# Side chain by side chain: a minibinder for FlgC

FlgC is a rod protein of the bacterial flagellar basal body, here from a Planctomycetota bacterium. The site is mostly helical, with hydrophobic patches, several arginines and adjoining loops. An 89-residue minibinder meets it with its first and third helices.

Target sequence: MAEGIFGGFDISISGMSAERTRMDIIASNIANANTIGPDGPYQRKQVTFREILDGEGVEGGVAVQSVAPDLKSEHPRVRIPGHPYADSEGFVRLPNVNIMFEMVDLASARRSFISNLQAFRAYRSMAKQAVSNMSSR

Starting binder: SAIQNATIKALLATFALLFNYQKKIEMMKLDGATDAEIEQYKEDMKEPLKKIRDLLLSYQKYFEDNLQNIRDAQILGLIYVMLKELDGV

In silico complex, binder last:
């Protein structure tokens, strides 16, 4: 009983940390949706998660595995003749960021973070009650 | 474009405001705040939320009148989503 409650704490904390990282990466993608440099357009980043299994933290919790470029989404090609990075035909390759999809993902990460915070509150309340019951014998 | 970039910044600020608003309410509950204290916080936040909503409405009008490419369409769609989120609080 007590072990399960404190395990729930740690799982909720790991989930909040993971979703915070996801929100930061998605927000960076959105902020760079129009970023083009000498080496080409900004490349969208994506986050993968892994379960914590090997004693690195709380078993059953979540950790960020990698932050890696999205190599599948195509870069739109748009005609902007005066642009510093326009080709000889006046076309510019834009970041492979769909702002609508990114904001949907950002909202999802927000909801998951708040859900983990609500679970954390519930486990904290249960732990306080268990400690109080032991103390008041 | 400059207008697109300004609008994207406004959209990210709106998200941050909504996230911090929801997070603060949950933290107040965690800290044992009364329902009255939580309602006072919501009342205090009405003006900042209204200001960001009015800003997004001005960008909505601009992009409805000046829709030229797919990036404009994506930004306009996102404005609609964020306005809906603001109306839900």
């Amino acid at each position: 009983m007590a072990e399960g409650i404190f395990g729930g704490f740690d799982i909720s904390i790991s989930g909040m940390s993971a979703e915070r990282t996801r929100m930061d990466i998605i927000a960076s993608n959105i902020a760079n949706a129009n970023t083009i440099g000498p080496d080409g357009p900004y490349q969208r980043k994506q986050v993968t998660f892994r379960e914590i299994l090997d004693g690195e933290g709380v078993e059953g919790g979540v950790a960020v595995q990698s932050v890696a470029p999205d190599l599948k989404s195509e870069h739109p090609r748009v005609r902007i003749p005066g642009h510093p990075y326009a080709d000889s035909e006046g076309f510019v390759r834009l970041p492979n960021v769909n702002i609508m999809f990114e904001m949907v993902d950002l909202a999802s990460a927000r909801r998951s973070f708040i859900s983990n915070l609500q679970a954390f509150r519930a486990y904290r309340s249960m732990a306080k009650q268990a400690v109080s019951n032991m103390s008041s014998r | 474009s400059a207008i697109q970039n300004a609008t994207i910044k406004a959209l990210l600020a709106t998200f941050a405001l909504l996230f911090n608003y929801q997070k603060k309410i949950e933290m107040m509950k965690l800290d044992g705040a009364t329902d009255a204290e939580i309602e006072q916080y919501k009342e205090d936040m009405k003006e900042p939320l209204k200001k960001i909503r009015d800003l997004l409405l001005s960008y909505q009008k601009y992009f409805e009148d000046n829709l030229q490419n797919i990036r404009d369409a994506q930004i306009l769609g996102l404005i609609y989503v964020m306005l809906k989120e603001l109306d839900g609080v």

All structures and binding outcomes here are computed, not measured. Each variant is built on the best design so far, the baseline, and compared with it. Substitutions are always in the binder, and the residues they contact belong to FlgC.

## Aspartate at 15, leucine at 19

The first variant puts aspartate in place of Phe15 and leucine in place of Phe19. Both rings lie against FlgC's Met23 and Arg110, with Phe15 also touching Leu106 and Phe19 touching Phe113.

Predicted recognition improves, and this becomes the baseline. Asp15 forms a salt bridge with Arg110, while Leu19 keeps the old ring's partners. Charge pairing plausibly helps, though neither substitution is tested alone.

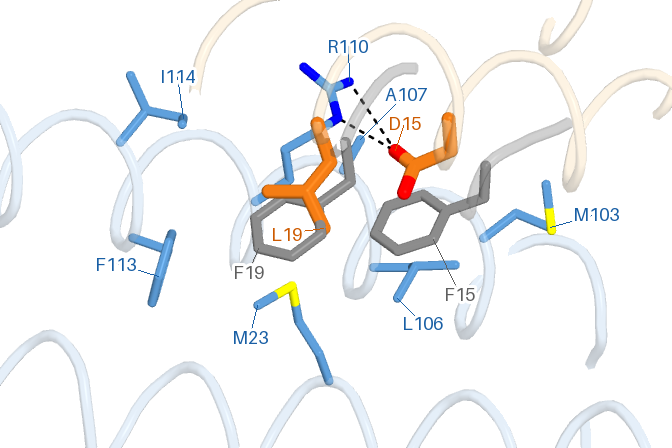
Asp15 and Leu19 near FlgC's Met23, Arg110 and Phe113, with old side chains gray, new ones orange and target residues blue. In every panel, a dashed line is a polar contact in that particular model; some don't hold up in repeat predictions, and the text doesn't count them.

## Phenylalanine at 78, aspartate at 85

Phenylalanine goes in place of Leu78, which touches Met100 and Met103, and aspartate in place of Glu85, which pairs with Arg110 and Arg111.

The predicted verdict is neutral, so the baseline stays. Phe78 reaches FlgC's Ile30, Ile99 and Met103, while the shorter Asp85 holds only Arg110. Gains and losses may cancel.

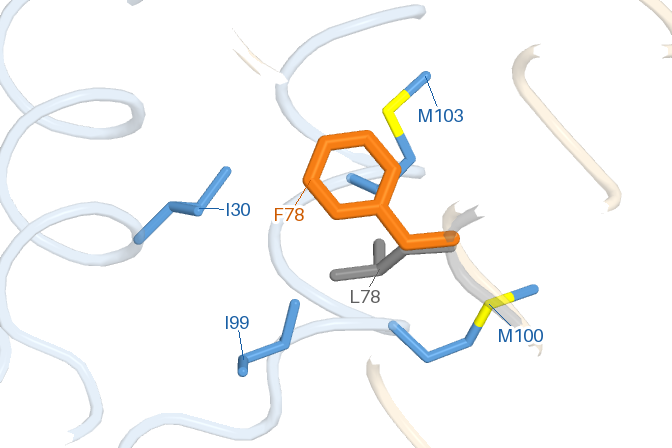
Phe78 near FlgC's Ile30, Ile99 and Met103, with the old binder overlaid on the new pose.

## Asparagine at 26, aspartate at 78

Asparagine in place of Glu26 accompanies aspartate in place of Leu78. Glu26 rests on Leu117, hydrogen-bonds to Gln118 and pairs with Arg121; Leu78 meets Met100 and Met103.

Modelled binding is far weaker than the baseline's, and no reliable pose emerges. Burying a carboxylate among methionines is probably costly, but shortening residue 26 may also hurt.

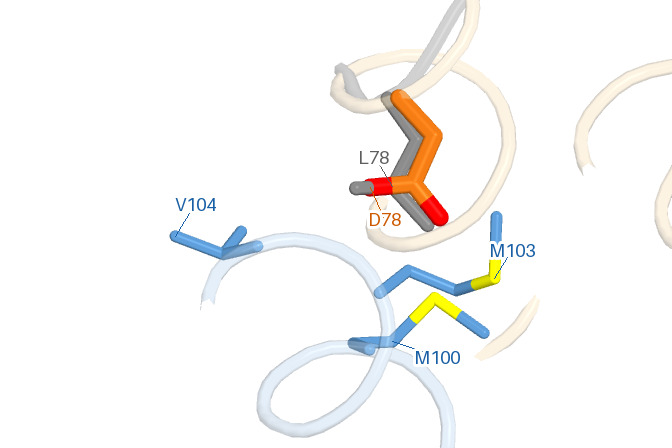
Asp78 near FlgC's Met100 and Met103, laid onto the earlier pose.

## Serine at 15, arginine at 75

This variant has serine in place of Asp15, a partner of Arg110, and arginine in place of Ile75, which has no consistent target contact.

Predicted recognition is far poorer, with the binder's placement uncertain. Serine gives up the salt bridge, and arginine might disturb the binder's own packing; the effects cannot be separated.

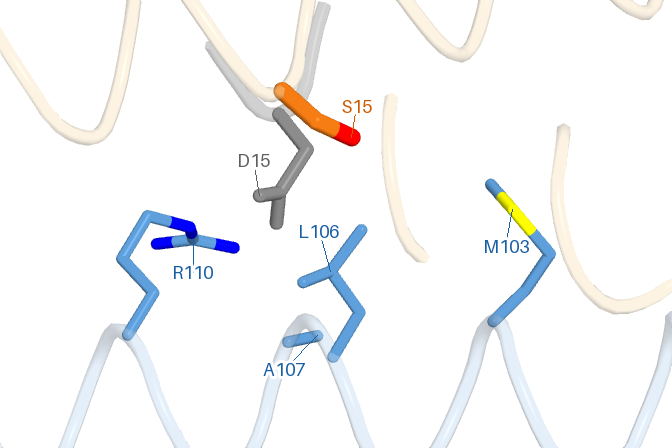
Ser15 near FlgC's Leu106 and Arg110, laid onto the earlier pose.

## Asparagine at 15, glutamate at 23

Next come asparagine in place of Asp15, which contacts Leu106 and Arg110, and glutamate in place of Lys23, which leans on Phe113.

The computed verdict is neutral, and neither is kept. Asn15 hydrogen-bonds to Arg110, while Glu23 pairs with Arg20 and touches Phe113 and Leu117. Either a neutral polar group suffices at 15, or the new salt bridge compensates.

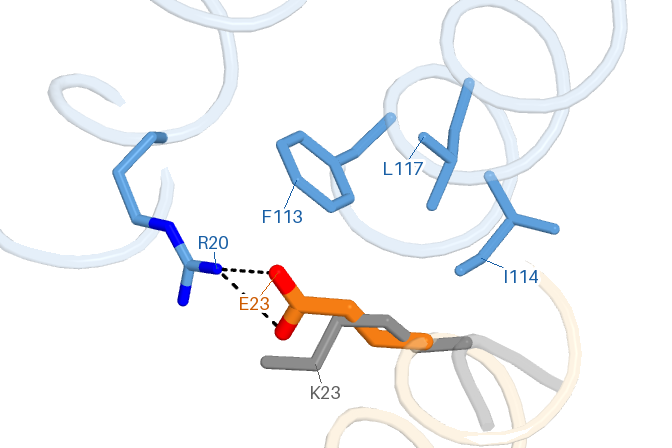
Glu23 beside FlgC's Arg20, Phe113 and Leu117.

## Aspartate at 26, valine at 29

Aspartate goes in place of Glu26, which contacts Leu117, Gln118 and Arg121, and valine in place of Lys29, whose positive charge sits near Arg121.

Against the baseline, predicted binding is weaker. Asp26 keeps the salt bridge but loses Gln118, and Val29 still touches Arg121. Shorter reach at 26 may matter, as may the lower helix propensity of both newcomers.

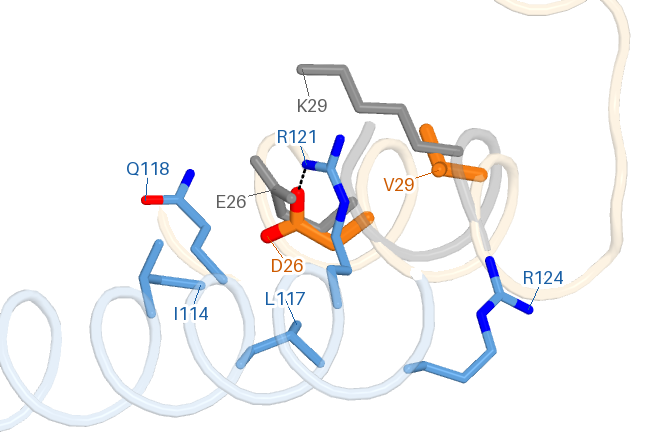
Asp26 and Val29 near FlgC's Leu117, Gln118 and Arg121.

## Isoleucine at 18, alanine at 78

Here isoleucine stands in place of Leu18, which lies against Arg110, and alanine in place of Leu78, which touches Met100 and Met103.

Predicted recognition improves greatly, making this the new baseline. Ile18 stays on Arg110, and Ala78 meets Ile99 and Met103. The binder's Gln4, Ile8 and Leu11 gain contacts with FlgC's Asn34, Ile30 and Met103, respectively. Alanine may let the helices settle differently, but bulky Phe78 was also tolerated, and Ile18 could share the credit.

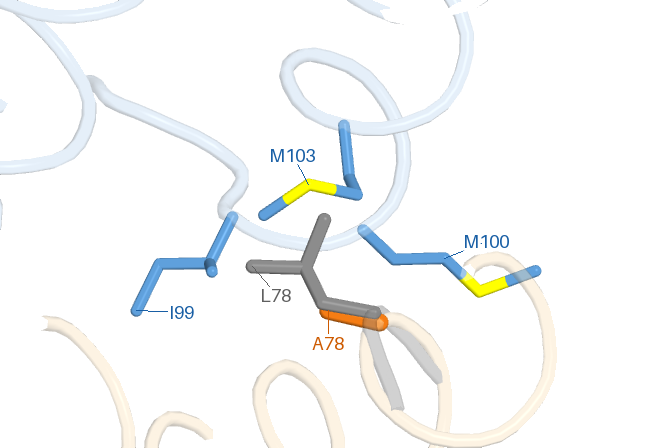
Ala78 near FlgC's Ile99, Met100 and Met103, with the old binder overlaid on the new pose.

## Glutamine at 26, phenylalanine at 81

Glutamine in place of Glu26, the partner of Gln118 and Arg121, comes with phenylalanine in place of Val81, which touches Met103 and Val104.

The predicted verdict is neutral, leaving the baseline unchanged. Gln26 still reaches Gln118 and hydrogen-bonds to Arg121, while Phe81 extends to Ala107. Reach may count for more than charge at 26.

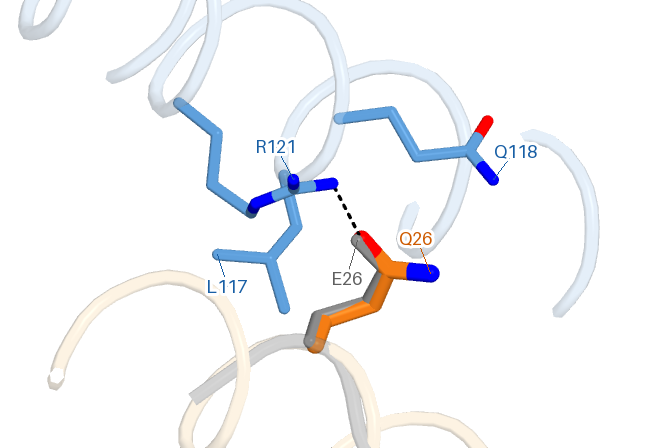
Gln26 among FlgC's Leu117, Gln118 and Arg121.

## Phenylalanine at 82, arginine at 85

Phenylalanine goes in place of Met82, which touches Met103, and arginine in place of Glu85, which rests on Ala107 and pairs with Arg110 and Arg111.

Computed binding is far weaker than the baseline's. Phe82 keeps Met103 and Arg85 keeps Ala107, but the salt bridges vanish. Charge reversal beside the target's arginines is a likely cause, although the ring may contribute.

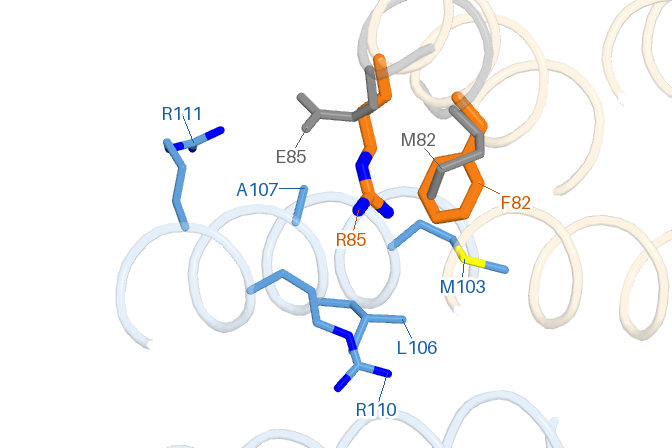
Phe82 and Arg85 near FlgC's Met103, Arg110 and Arg111.

## Leucine at 22, aspartate at 30

This variant carries leucine in place of Gln22, which touches Ile114, and aspartate in place of Leu30. That leucine nestles against Phe120, Arg121 and Arg124, with a backbone hydrogen bond to Arg124.

Predicted recognition is far poorer, and the model finds no convincing arrangement. Despite the arginines, this pocket may need a nonpolar occupant for its ring and aliphatic stems. Leu22's part is unknown.

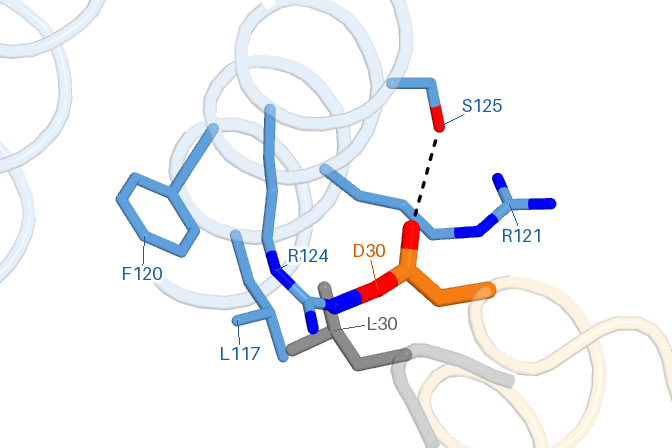
Asp30 near FlgC's Phe120, Arg121 and Arg124.

## Isoleucine at 12, phenylalanine at 19

Isoleucine goes in place of Leu12, which covers FlgC's Ala27, Ile30 and Ala31, and phenylalanine in place of Leu19, which meets Met23, Arg110 and Phe113.

The modelled verdict is neutral, and the baseline stands. Ile12 loses Ala27, while Phe19 adds Ile114. The ring's acceptability here hints that the first variant's gain owed more to Asp15.

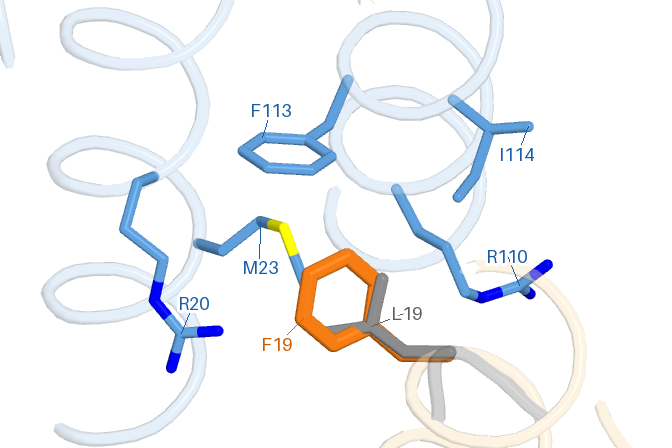
Phe19 near FlgC's Met23, Arg110, Phe113 and Ile114.

## Lysine at 18, asparagine at 22

Lysine in place of Ile18, which lies on Arg110, joins asparagine in place of Gln22, which touches Ile114.

Relative to the baseline, predicted binding is weaker. Asn22 keeps Ile114, but Lys18 has no lasting target contact. The binder's Glu85 also loses its salt bridge to Arg110, suggesting that a nearby positive charge unsettles that arginine's contacts.

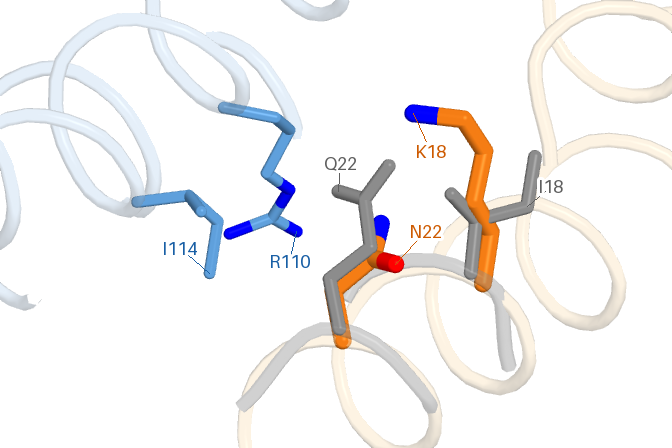
Lys18 and Asn22 with FlgC's Arg110 and Ile114.

## Arginine at 4, histidine at 26

Arginine goes in place of Gln4, which hydrogen-bonds to Asn34, and histidine in place of Glu26, which spans Leu117, Gln118 and Arg121.

Predicted recognition matches the baseline, which is retained. Arg4 makes no regular contact, and the binder's Asn5 also releases Asn34, so those bonds look dispensable. Like glutamine, His26 reaches Gln118 and hydrogen-bonds to Arg121.

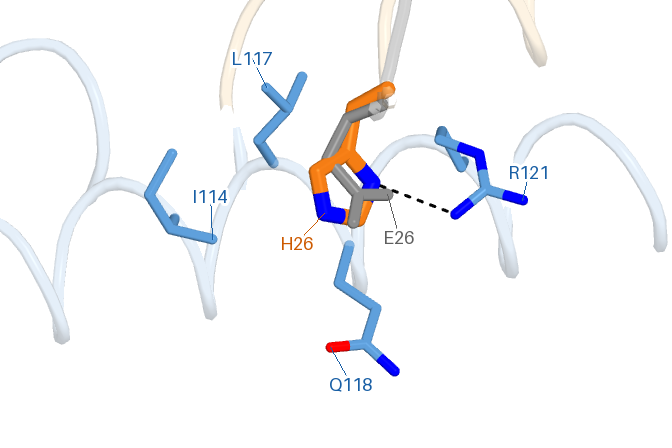
His26 beside FlgC's Leu117, Gln118 and Arg121.

## Phenylalanine at 15, glutamine at 30

Phenylalanine stands in place of Asp15, which pairs with Arg110, and glutamine in place of Leu30, which sits against Phe120, Arg121 and Arg124.

The predicted verdict is a large loss. Phe15 only grazes Leu106, and Gln30 just brushes Arg121. Both positions appear to lose their hold, so neither takes sole blame.

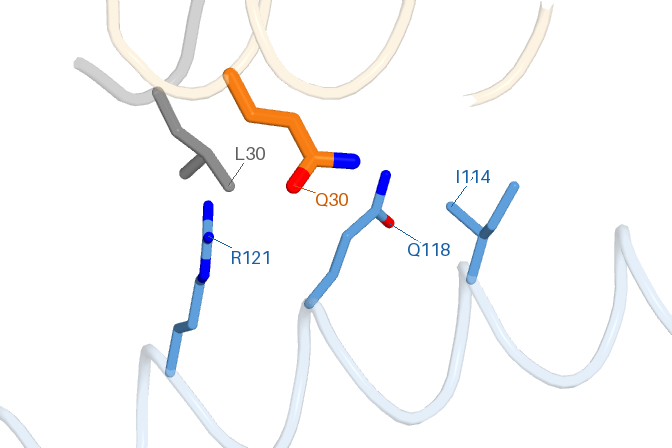
Gln30 with FlgC's Gln118 and Arg121, the old binder overlaid on the new pose.

## Isoleucine at 71, aspartate at 74

Isoleucine goes in place of Arg71, which hydrogen-bonds to Asn34 and the backbone of Ala33, Pro95 and Val97. Aspartate goes in place of Gln74, which contacts Asn98 and the Ile99 backbone.

Modelled binding is about equivalent, so neither carries forward. Ile71 touches only Leu94, and Asp74 skims the target. The lost bonds may be worth little more than the bonds to water they displace.

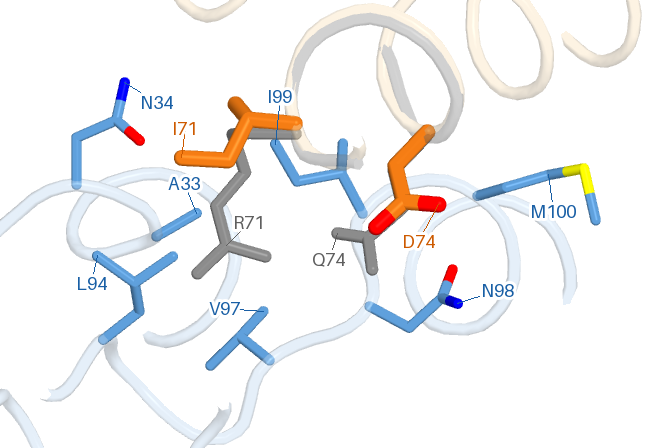
Ile71 and Asp74 near FlgC's Asn34, Leu94, Asn98 and Ile99.

## Tyrosine at 19, glutamine at 71

Tyrosine in place of Leu19, which meets FlgC's Met23, Arg110 and Phe113, accompanies glutamine in place of Arg71, which bonds to the target's loops.

Predicted recognition is about equal to the baseline's, and neither is adopted. Tyr19 keeps leucine's partners and adds a hydrogen bond to Arg20, while Gln71 retains only Leu94. Again the loop bonds seem optional.

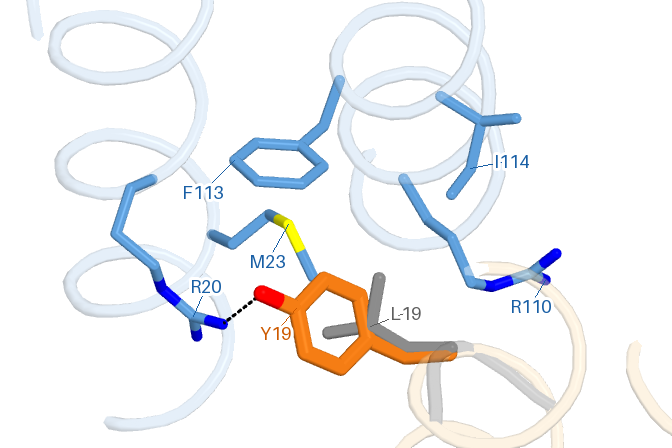
Tyr19 among FlgC's Arg20, Met23, Arg110 and Phe113.

## The resulting design and what FlgC wants

The best design carries Asp15, Ile18, Leu19 and Ala78. It is predicted to bind far better than the start, with a confidently modelled interface.

Final binder: SAIQNATIKALLATDALILNYQKKIEMMKLDGATDAEIEQYKEDMKEPLKKIRDLLLSYQKYFEDNLQNIRDAQILGAIYVMLKELDGV

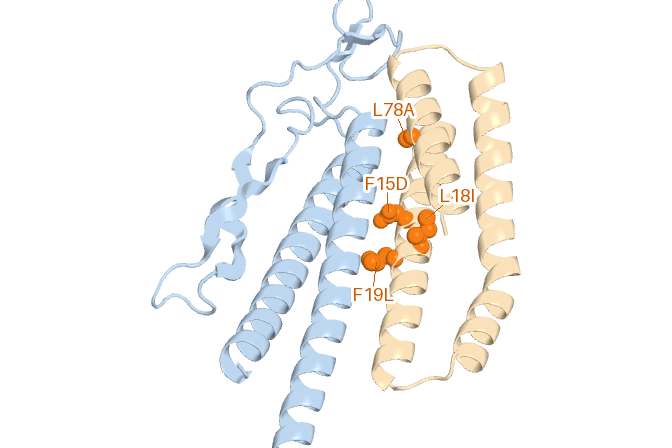
The final complex, with FlgC pale blue, the binder pale orange and side chains that differ from the start as orange spheres.

With substitutions always paired, the preferences are inferences. Around FlgC's Arg110, the predictions favor aspartate or perhaps asparagine at binder position 15, an aliphatic residue at 18 and an acid at 85. Position 19 accepts leucine or an aromatic ring.

Near the target's Arg121, they favor leucine at 30 and a polar side chain at 26 long enough to reach Gln118: glutamate, glutamine or histidine. Against the target's Ile99 and Met103, position 78 suits a nonpolar residue, with alanine in the best design. Positions 4, 71 and 74 look permissive.

The predictions argue against positive charge at 18 or 85, polar residues at 30, aspartate at 78 and shorter side chains at 26.